# Mutations in a nanobody designed against ribosomal protein bS6

The target was small ribosomal subunit protein bS6 from Bacillota: MRAYETMLVLKADLEEAARDAAIEKYEGVVAKEGGTVLPTTKLGKRRLAYEINKNREGFYALLNFEANTTTPAELERLLKIDENVLRYLTTVKEQ

The starting binder was a nanobody (VHH), numbered sequentially along its chain: QLQLVESGGGLVQAGGSMRLSCAASGFTGDIRMGWHRQAPGKQRELVAKIYTRGARYDDSVKGRFTISRDNTKNTVYLQMNSLKVEDTAVYYCAAIVFEDDELHRYWGQGTQVTVSS

Co-folded model of the target and the binder:
Amino acid sequence: MRAYETMLVLKADLEEAARDAAIEKYEGVVAKEGGTVLPTTKLGKRRLAYEINKNREGFYALLNFEANTTTPAELERLLKIDENVLRYLTTVKEQ
Amino acid sequence: QLQLVESGGGLVQAGGSMRLSCAASGFTGDIRMGWHRQAPGKQRELVAKIYTRGARYDDSVKGRFTISRDNTKNTVYLQMNSLKVEDTAVYYCAAIVFEDDELHRYWGQGTQVTVSS
């Protein structure tokens, strides 16, 4: 088990309920893979450095979790195909 | 089939306390639970969600509300202290499962919480 952080950038025009559902989906992927889901940090709307799929803003959230080393790949497999996800980045958290 | 049974709502004076309960049954997979509320004329909003470790709260209830879970009964609780008139709403238990790359969300029937001044 290692500690990970996944940054999600969602379409900024999603309603709050849809943003929460998207976050919950990916928290669920971690849990299904046997991981420990920690509280997600919502960072809010921010401007993108460049336009992504006609979006100039994104809603940023940080998923915090502990999981097996195979879980980030499964999470990213699903993130890649989600039309509401503009960007994502998973990093290993120290400590 | 997953079923949610809520209890504990009612009328309370401002400054008072109330505890809501939600028991889940009929579950065959991983389940995550939380509380939402809907005030008159507003959209349903998250109040609190419990994680494997820790919880997330809406900013308006932090320090006043506490979500907890009884691991042996698949039951979550919402302890509401220092209640305000603006906490008046229908409170819904929510359960969320993820299966087959899809999110499945279940709602309780809701319980009215009315805070009088």

All structures and outcomes were computed rather than measured, so every statement about binding is a prediction from a modeled interface.

## Arg32Val

Arg32Val, in CDR1, ranked lower than the starting design, which remained the incumbent. Neither sequence could be placed reliably on the target, so no contact explained the effect of trading a long, charged side chain for a small hydrophobic one.

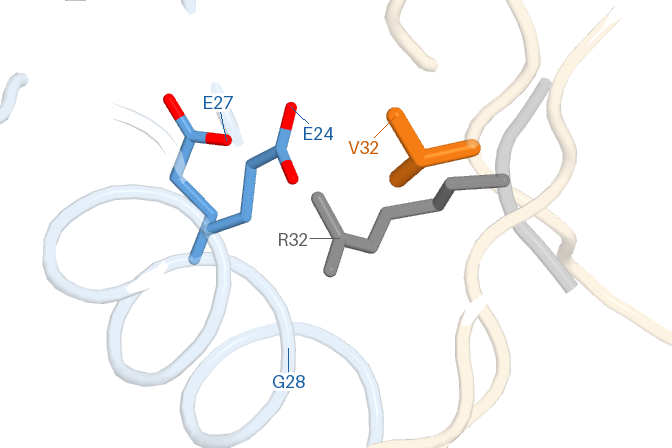
Binder mutation Arg32Val, with the old side chain in gray, the new one in orange and target Glu24, Glu27 and Gly28 in blue. These views use one predicted model apiece and draw its polar contacts as dashes; the description keeps to bonds found in a majority of the models.

## Arg53Asn+Ile96Asn

Arg53Asn+Ile96Asn underperformed the incumbent in silico. Neutral amides replaced a positive charge in CDR2 and a hydrophobic side chain in CDR3. The binding mode remained uncertain and offered no explanation.

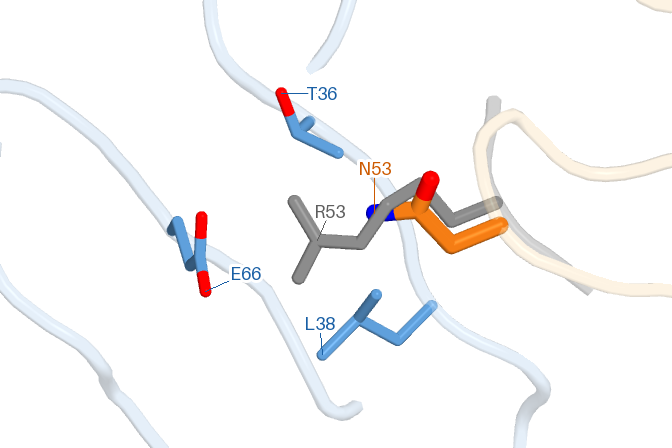
Binder mutation Arg53Asn with target Thr36, Leu38 and Glu66.

## Arg53Trp+Asp101Ile

The Arg53Trp+Asp101Ile design was a poorer predicted binder than the incumbent. Charged residues in CDR2 and CDR3 gave way to bulky hydrophobic ones, but no dependable pose emerged from which to interpret the decline.

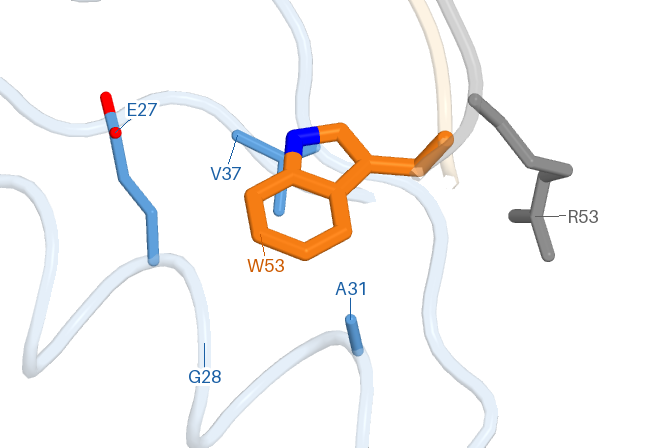
Arg53Trp, with the old binder laid onto the new pose, beside target Glu27, Gly28, Ala31 and Val37.

## Asp30Asn+Ile96Val

Asp30Asn+Ile96Val ranked higher than the starting design and became the incumbent. The nanobody now adopted a well-defined pose. Its Asn30, in CDR1, hydrogen-bonded to the backbone of Ala31 in a target helix, while its Val96, in CDR3, only grazed target Glu24. Unlike a charged aspartate, asparagine can donate a hydrogen bond to a backbone carbonyl, which may have helped seat the loop, although the two mutations were not separated.

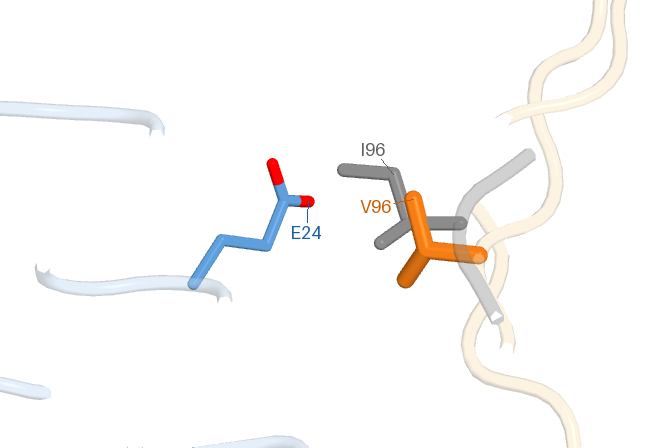
Binder mutation Ile96Val with target Glu24.

## Tyr51Leu+Asp101Tyr

Predicted affinity was far lower with Tyr51Leu+Asp101Tyr. In the incumbent, Tyr51 of CDR2 hydrogen-bonded to target Glu27 and lay against Glu27, Val37, Leu38 and Pro39. Binder Asp101 formed a salt bridge with target Arg77 and touched Leu78, despite sitting near the like charge of target Glu74. The mutant had no reliable pose. Loss of the aromatic platform, the salt bridge or both could have been responsible.

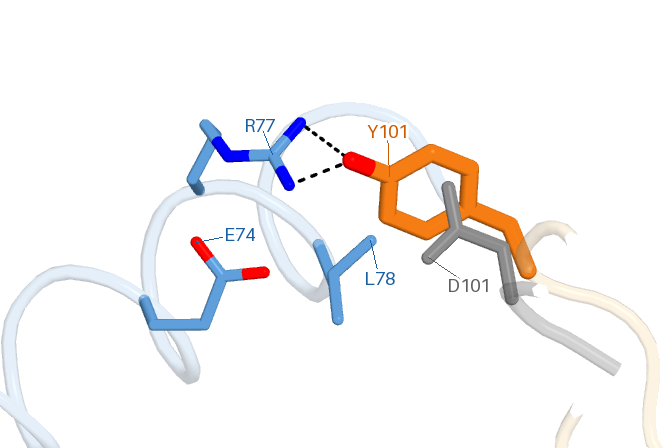
Binder mutation Asp101Tyr with target Glu74, Arg77 and Leu78.

## Arg32Val+Phe98Val

Arg32Val+Phe98Val outperformed the incumbent in silico by a wide margin and was carried forward. Binder Arg32 had formed a salt bridge with target Glu27 and a hydrogen bond to the Glu24 backbone, whereas Val32 rested on target Val37. In CDR3, Val98 kept the phenylalanine's contacts with target Lys25, Gly28 and Val29 but no longer reached Lys32 or Leu78.

Other binder residues adjusted. Asn30 gained a hydrogen bond to the backbone of target Gly35, and Thr52 gained packing against target Val37 and a hydrogen bond to its backbone. Binder Tyr51 let go of target Glu27, and binder Arg56 no longer lay near the like charge of target Lys42. The smaller side chains may have let the binder settle against the target loop around Val37. Arg32Val alone had ranked lower in the starting design, so any benefit from it apparently depended on context.

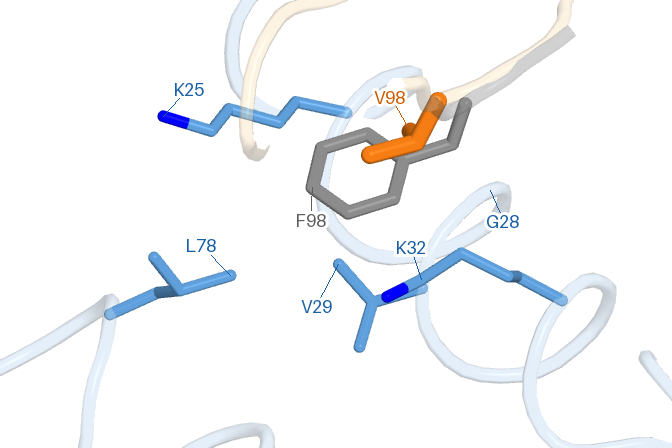
Binder mutation Phe98Val with target Lys25, Gly28, Val29, Lys32 and Leu78.

## Asn30Asp+Val98Leu

Asn30Asp+Val98Leu was computed to be strongly unfavorable. The pose became uncertain, whereas the incumbent had held Asn30 against target Ala31 and the Gly35 backbone, and Val98 against the target helix. A defined pose had been possible with the larger Phe98, so leucine's size seemed an incomplete explanation. Removing the hydrogen-bond donor at binder position 30 plausibly contributed.

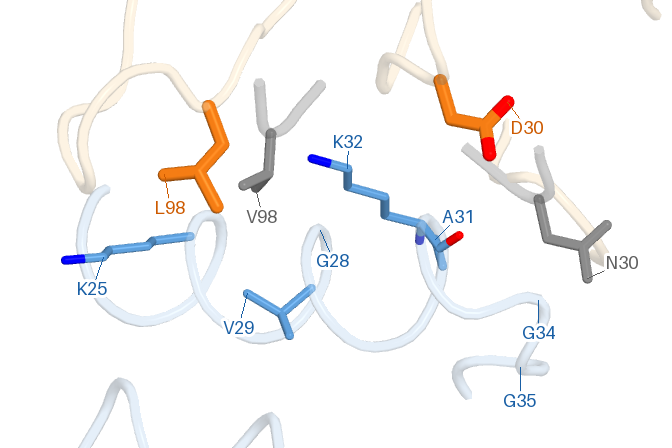
Binder mutations Asn30Asp+Val98Leu with target Lys25, Gly28, Val29, Ala31 and Gly35.

## Tyr51Ile+Val98Glu

Tyr51Ile+Val98Glu ranked far below the incumbent. No trustworthy placement was found. Isoleucine lacked the broad ring that had covered target Val37, Leu38 and Pro39, and glutamate brought a charge to a position that had packed against target Lys25, Gly28 and Val29. Either change could have been costly, since burying a carboxylate requires stripping away its water.

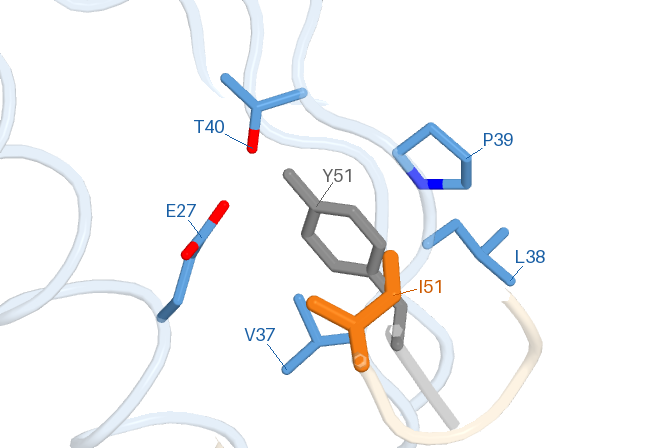
Binder mutation Tyr51Ile with target Glu27, Val37, Leu38, Pro39 and Thr40.

## Ile31Leu+Arg105Asn

Ile31Leu+Arg105Asn gave a poorer predicted binder. In CDR3, Arg105 had formed a salt bridge with target Glu24, which the shorter, neutral Asn105 scarcely reached. In CDR1, Ile31 had brushed target Ala31, while Leu31 made no consistent contact. Binder Asn30 also lost its hydrogen bond to the target Gly35 backbone. With polar contacts missing in both loops, the decline could not be assigned to one mutation from this design.

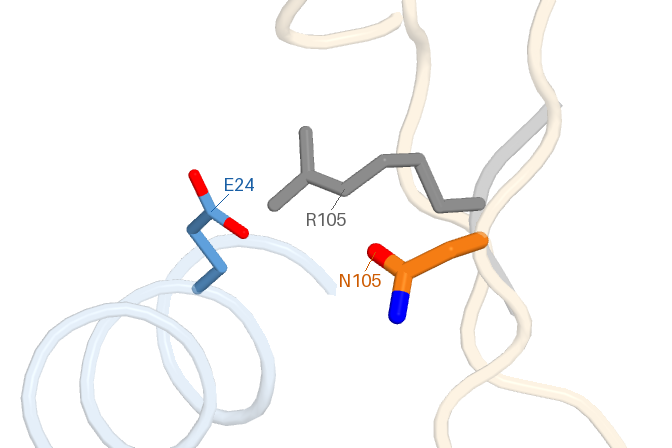
Binder mutation Arg105Asn with target Glu24.

## Thr52Leu

Thr52Leu, in CDR2, severely underperformed the incumbent in silico. Binder Thr52 had nestled against target Thr36 and Val37, hydrogen-bonding to the Val37 backbone through both its main chain and its side chain. With leucine, the binder could no longer be positioned with confidence. A larger side chain without a hydroxyl probably fitted poorly where the two backbones ran so close together.

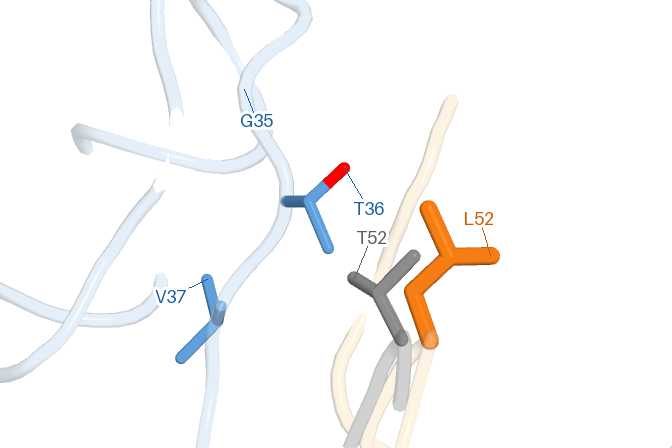
Binder mutation Thr52Leu with target Gly35, Thr36 and Val37.

## Tyr51Phe+Gly54Leu

The CDR2 pair Tyr51Phe+Gly54Leu had much lower predicted affinity. The pose shifted, leaving binder Phe51 on target Glu27, Ala31 and Val37, without the tyrosine's contacts to Leu38 and Pro39. Binder Gly54 had only skimmed target Pro39, whereas Leu54 leaned on target Thr36 and Leu38.

Binder Arg56 gained a salt bridge with target Glu27, but the contacts of binder Asn30, Val32 and Thr52 with target Gly35, Val37 and Thr36, respectively, were lost. The new interactions apparently did not make up for the disturbed fit along the loop.

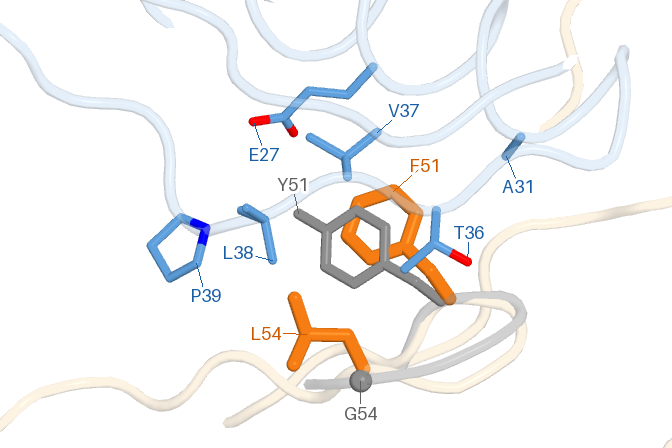
Tyr51Phe+Gly54Leu, with the old binder laid onto the new pose, beside target Glu27, Ala31 and Thr36 through Pro39.

## Arg105Asn

On its own, Arg105Asn ranked lower than the incumbent. The salt bridge with target Glu24 again dwindled to a marginal contact. Isolated from Ile31Leu, the result suggested that this acidic helix residue favored a long, positively charged partner.

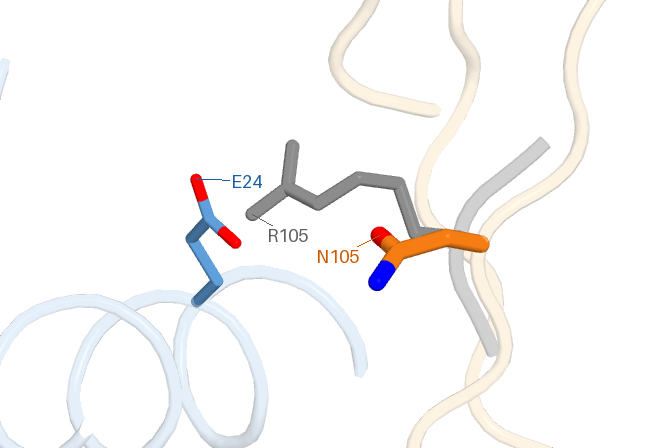
The single binder mutation Arg105Asn with target Glu24.

## Val32Arg+Val96Thr

Val32Arg+Val96Thr was a far poorer predicted binder. Binder Arg32 regained its salt bridge with target Glu27 in place of valine's packing on Val37, while binder Thr96, like the valine before it, hardly met target Glu24.

The earlier rearrangement ran in reverse. Binder Tyr51 returned to target Glu27, binder Arg56 again approached target Lys42, and the side chains of binder Asn30 and Thr52 lost their hydrogen bonds to the target loop. This pattern pointed to position 32 as an influence on how the binder sat, although a cost from Thr96 could not be excluded.

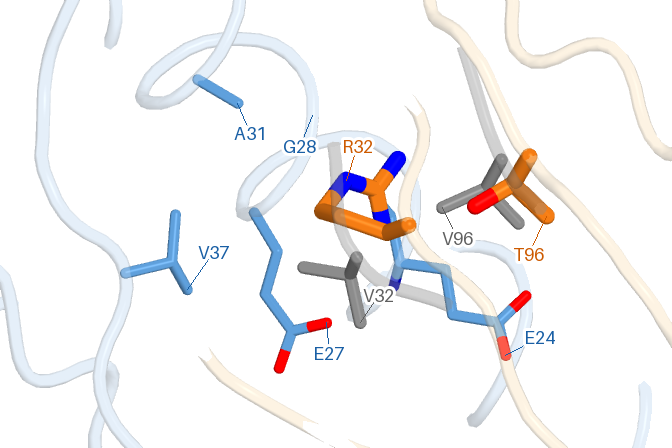
Binder mutations Val32Arg+Val96Thr with target Glu24, Glu27, Gly28, Ala31 and Val37.

## Arg53Asn+Ala55Phe

Arg53Asn+Ala55Phe, both in CDR2, was computed to be highly unfavorable. Binder Arg53 had stretched across target Thr36 and Leu38 to form a salt bridge with Glu66, its main chain bonded to that of target Val37. Binder Ala55 had lightly touched target Pro39. The mutant lacked a settled pose, perhaps because asparagine supplied neither reach nor charge, or because phenylalanine crowded the loop.

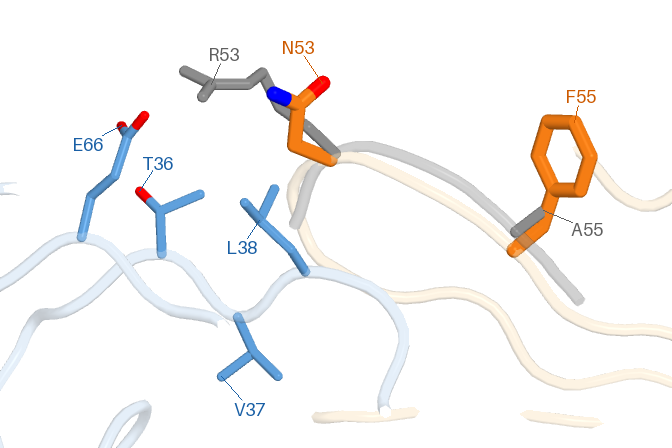
Binder mutations Arg53Asn+Ala55Phe with target Thr36, Val37, Leu38 and Glu66.

## Thr28Ser

Thr28Ser raised predicted affinity, and this design became the incumbent. Neither residue at this CDR1 position made a persistent contact with the target, but nearby binder Asn30 gained a hydrogen bond to the backbone of target Ala31. The effect was presumably indirect: removing a methyl group may have let CDR1 present Asn30 more favorably.

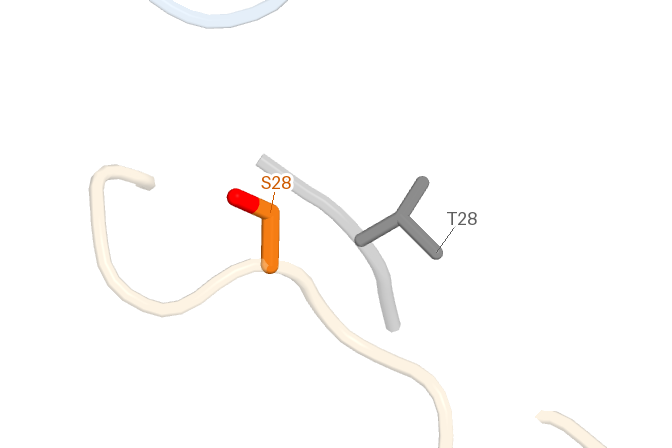
Binder mutation Thr28Ser, with no target residue close enough to be drawn.

## Thr52Val+Arg53Lys

Thr52Val+Arg53Lys ranked much lower than the new incumbent. Binder Val52 retained contact with target Thr36 and the main-chain bond to Val37, but lost the side-chain hydrogen bond and packing there. Binder Lys53 preserved the salt bridge with target Glu66 and contact with Leu38, but not with Thr36. Elsewhere, binder Asn30 disengaged from target Ala31, and binder Tyr51 re-engaged target Glu27. Conserving shape at one position and charge at the other was evidently insufficient.

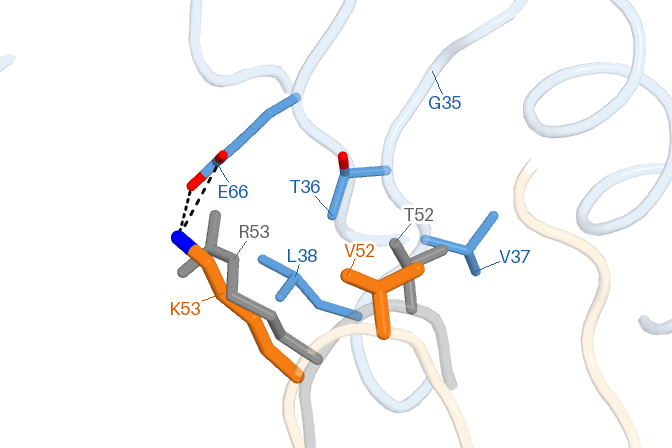
Binder mutations Thr52Val+Arg53Lys with target Gly35 through Leu38 and Glu66.

## Arg56Thr

Arg56Thr ranked about level with the incumbent and was not carried forward. Threonine at this CDR2 position still touched target Pro39 but lacked the arginine's hydrogen bonds to target Thr41 and the Thr40 backbone. Those bonds may have contributed little overall, as often happens when a flexible side chain competes with water.

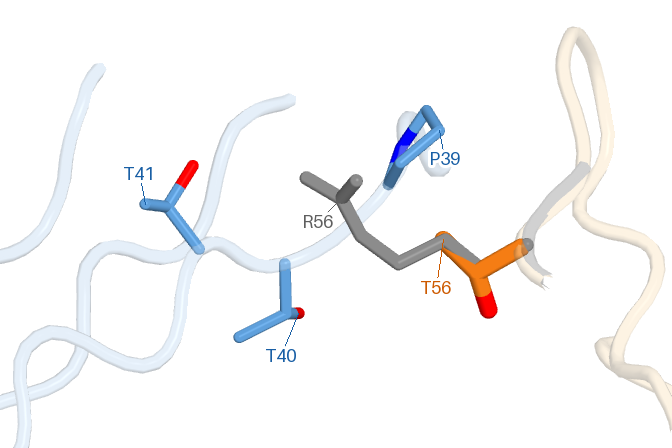
Binder mutation Arg56Thr with target Pro39, Thr40 and Thr41.

## Tyr51Val

With Tyr51Val, predicted affinity fell sharply. Valine still contacted target Val37, Leu38 and Pro39, but binder Asn30 lost its hydrogen bonds to the target backbone at Ala31 and Gly35, and binder Val32 came away from target Val37. The tyrosine therefore seemed to support the placement of CDR1 in a way that a small side chain touching the same residues could not.

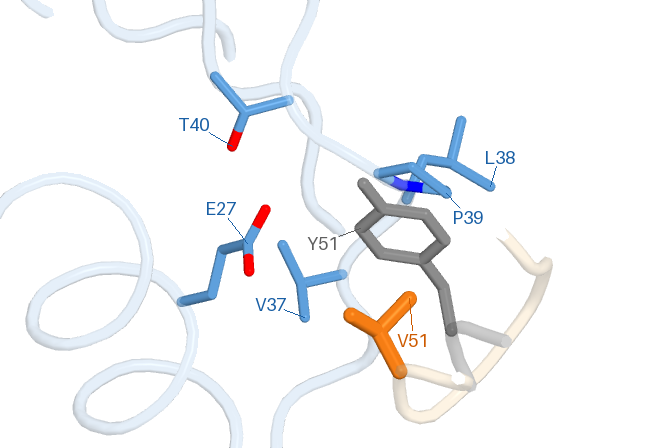
Binder mutation Tyr51Val with target Glu27 and Val37 through Thr40.

## Ile31Leu

Ile31Leu alone underperformed the incumbent in silico. The faint contact of binder Ile31 with target Ala31 disappeared, and adjacent Asn30 lost its packing on target Ala31 and its hydrogen bonds to the Ala31 and Gly35 backbones. The β-branched isoleucine probably mattered more for shaping CDR1 than for touching the target.

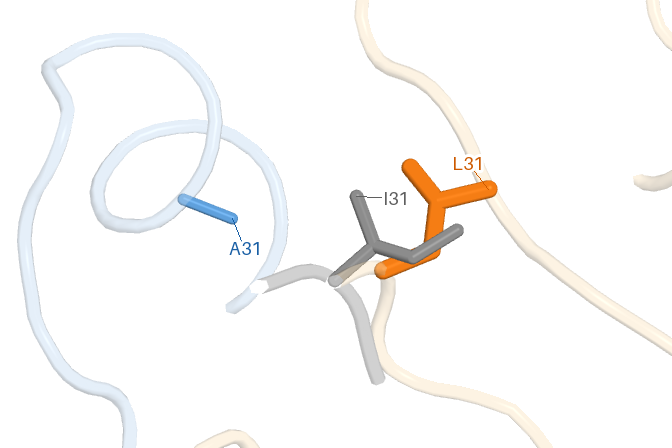
Binder mutation Ile31Leu with target Ala31.

## Thr28Ser+Asp30Asn+Arg32Val+Ile96Val+Phe98Val

The best design overall carried these five mutations, ranked far higher than the starting design and had a confidently modeled interface.

Its sequence was: QLQLVESGGGLVQAGGSMRLSCAASGFSGNIVMGWHRQAPGKQRELVAKIYTRGARYDDSVKGRFTISRDNTKNTVYLQMNSLKVEDTAVYYCAAVVVEDDELHRYWGQGTQVTVSS

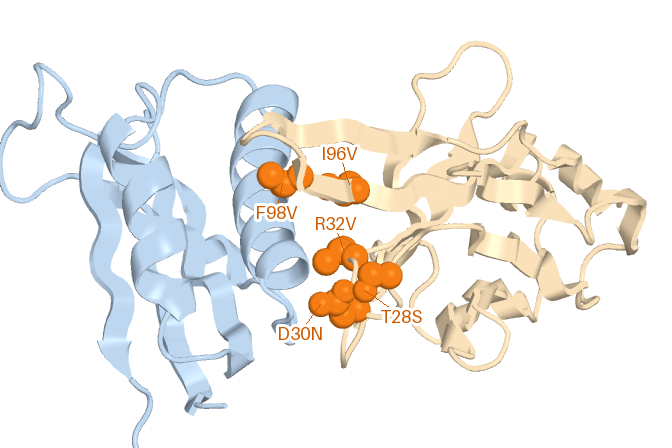
The final complex, with the target in pale blue, the binder in pale orange and the side chains that differ from the start as orange spheres.

The predictions favored a binder fitted closely to the target loop from Gly35 to Pro39. CDR2 carried much of this fit, with tyrosine at 51 covering target Val37 to Pro39, a small hydroxyl-bearing threonine at 52 bonding to the target backbone, and arginine at 53 reaching target Glu66. In CDR1, the favored arrangement was an amide donor at 30 and a small hydrophobic residue at 32, apparently supported by Ser28 and Ile31.

Along the target helix from Ala21 to Val29, the preferred design presented compact valines at 96 and 98, together with Leu103. Complementary charges completed the interface: binder Arg105 with target Glu24, binder Lys49 with target Glu27, and binder Asp101 with target Arg77. Of these charges, only Arg105 was tested alone. Binder position 56 was tolerant, accepting threonine with little change.

The predictions disfavored replacing binder Tyr51 or Thr52, neutralizing Arg105, and combinations that restored Asp30 or Arg32 or added bulk at 54 or 55. Designs that gained contacts with target Glu27 while giving up hydrogen bonds to the target backbone ranked far lower, so the models favored preserving those bonds over adding a salt bridge or hydrogen bond to that glutamate.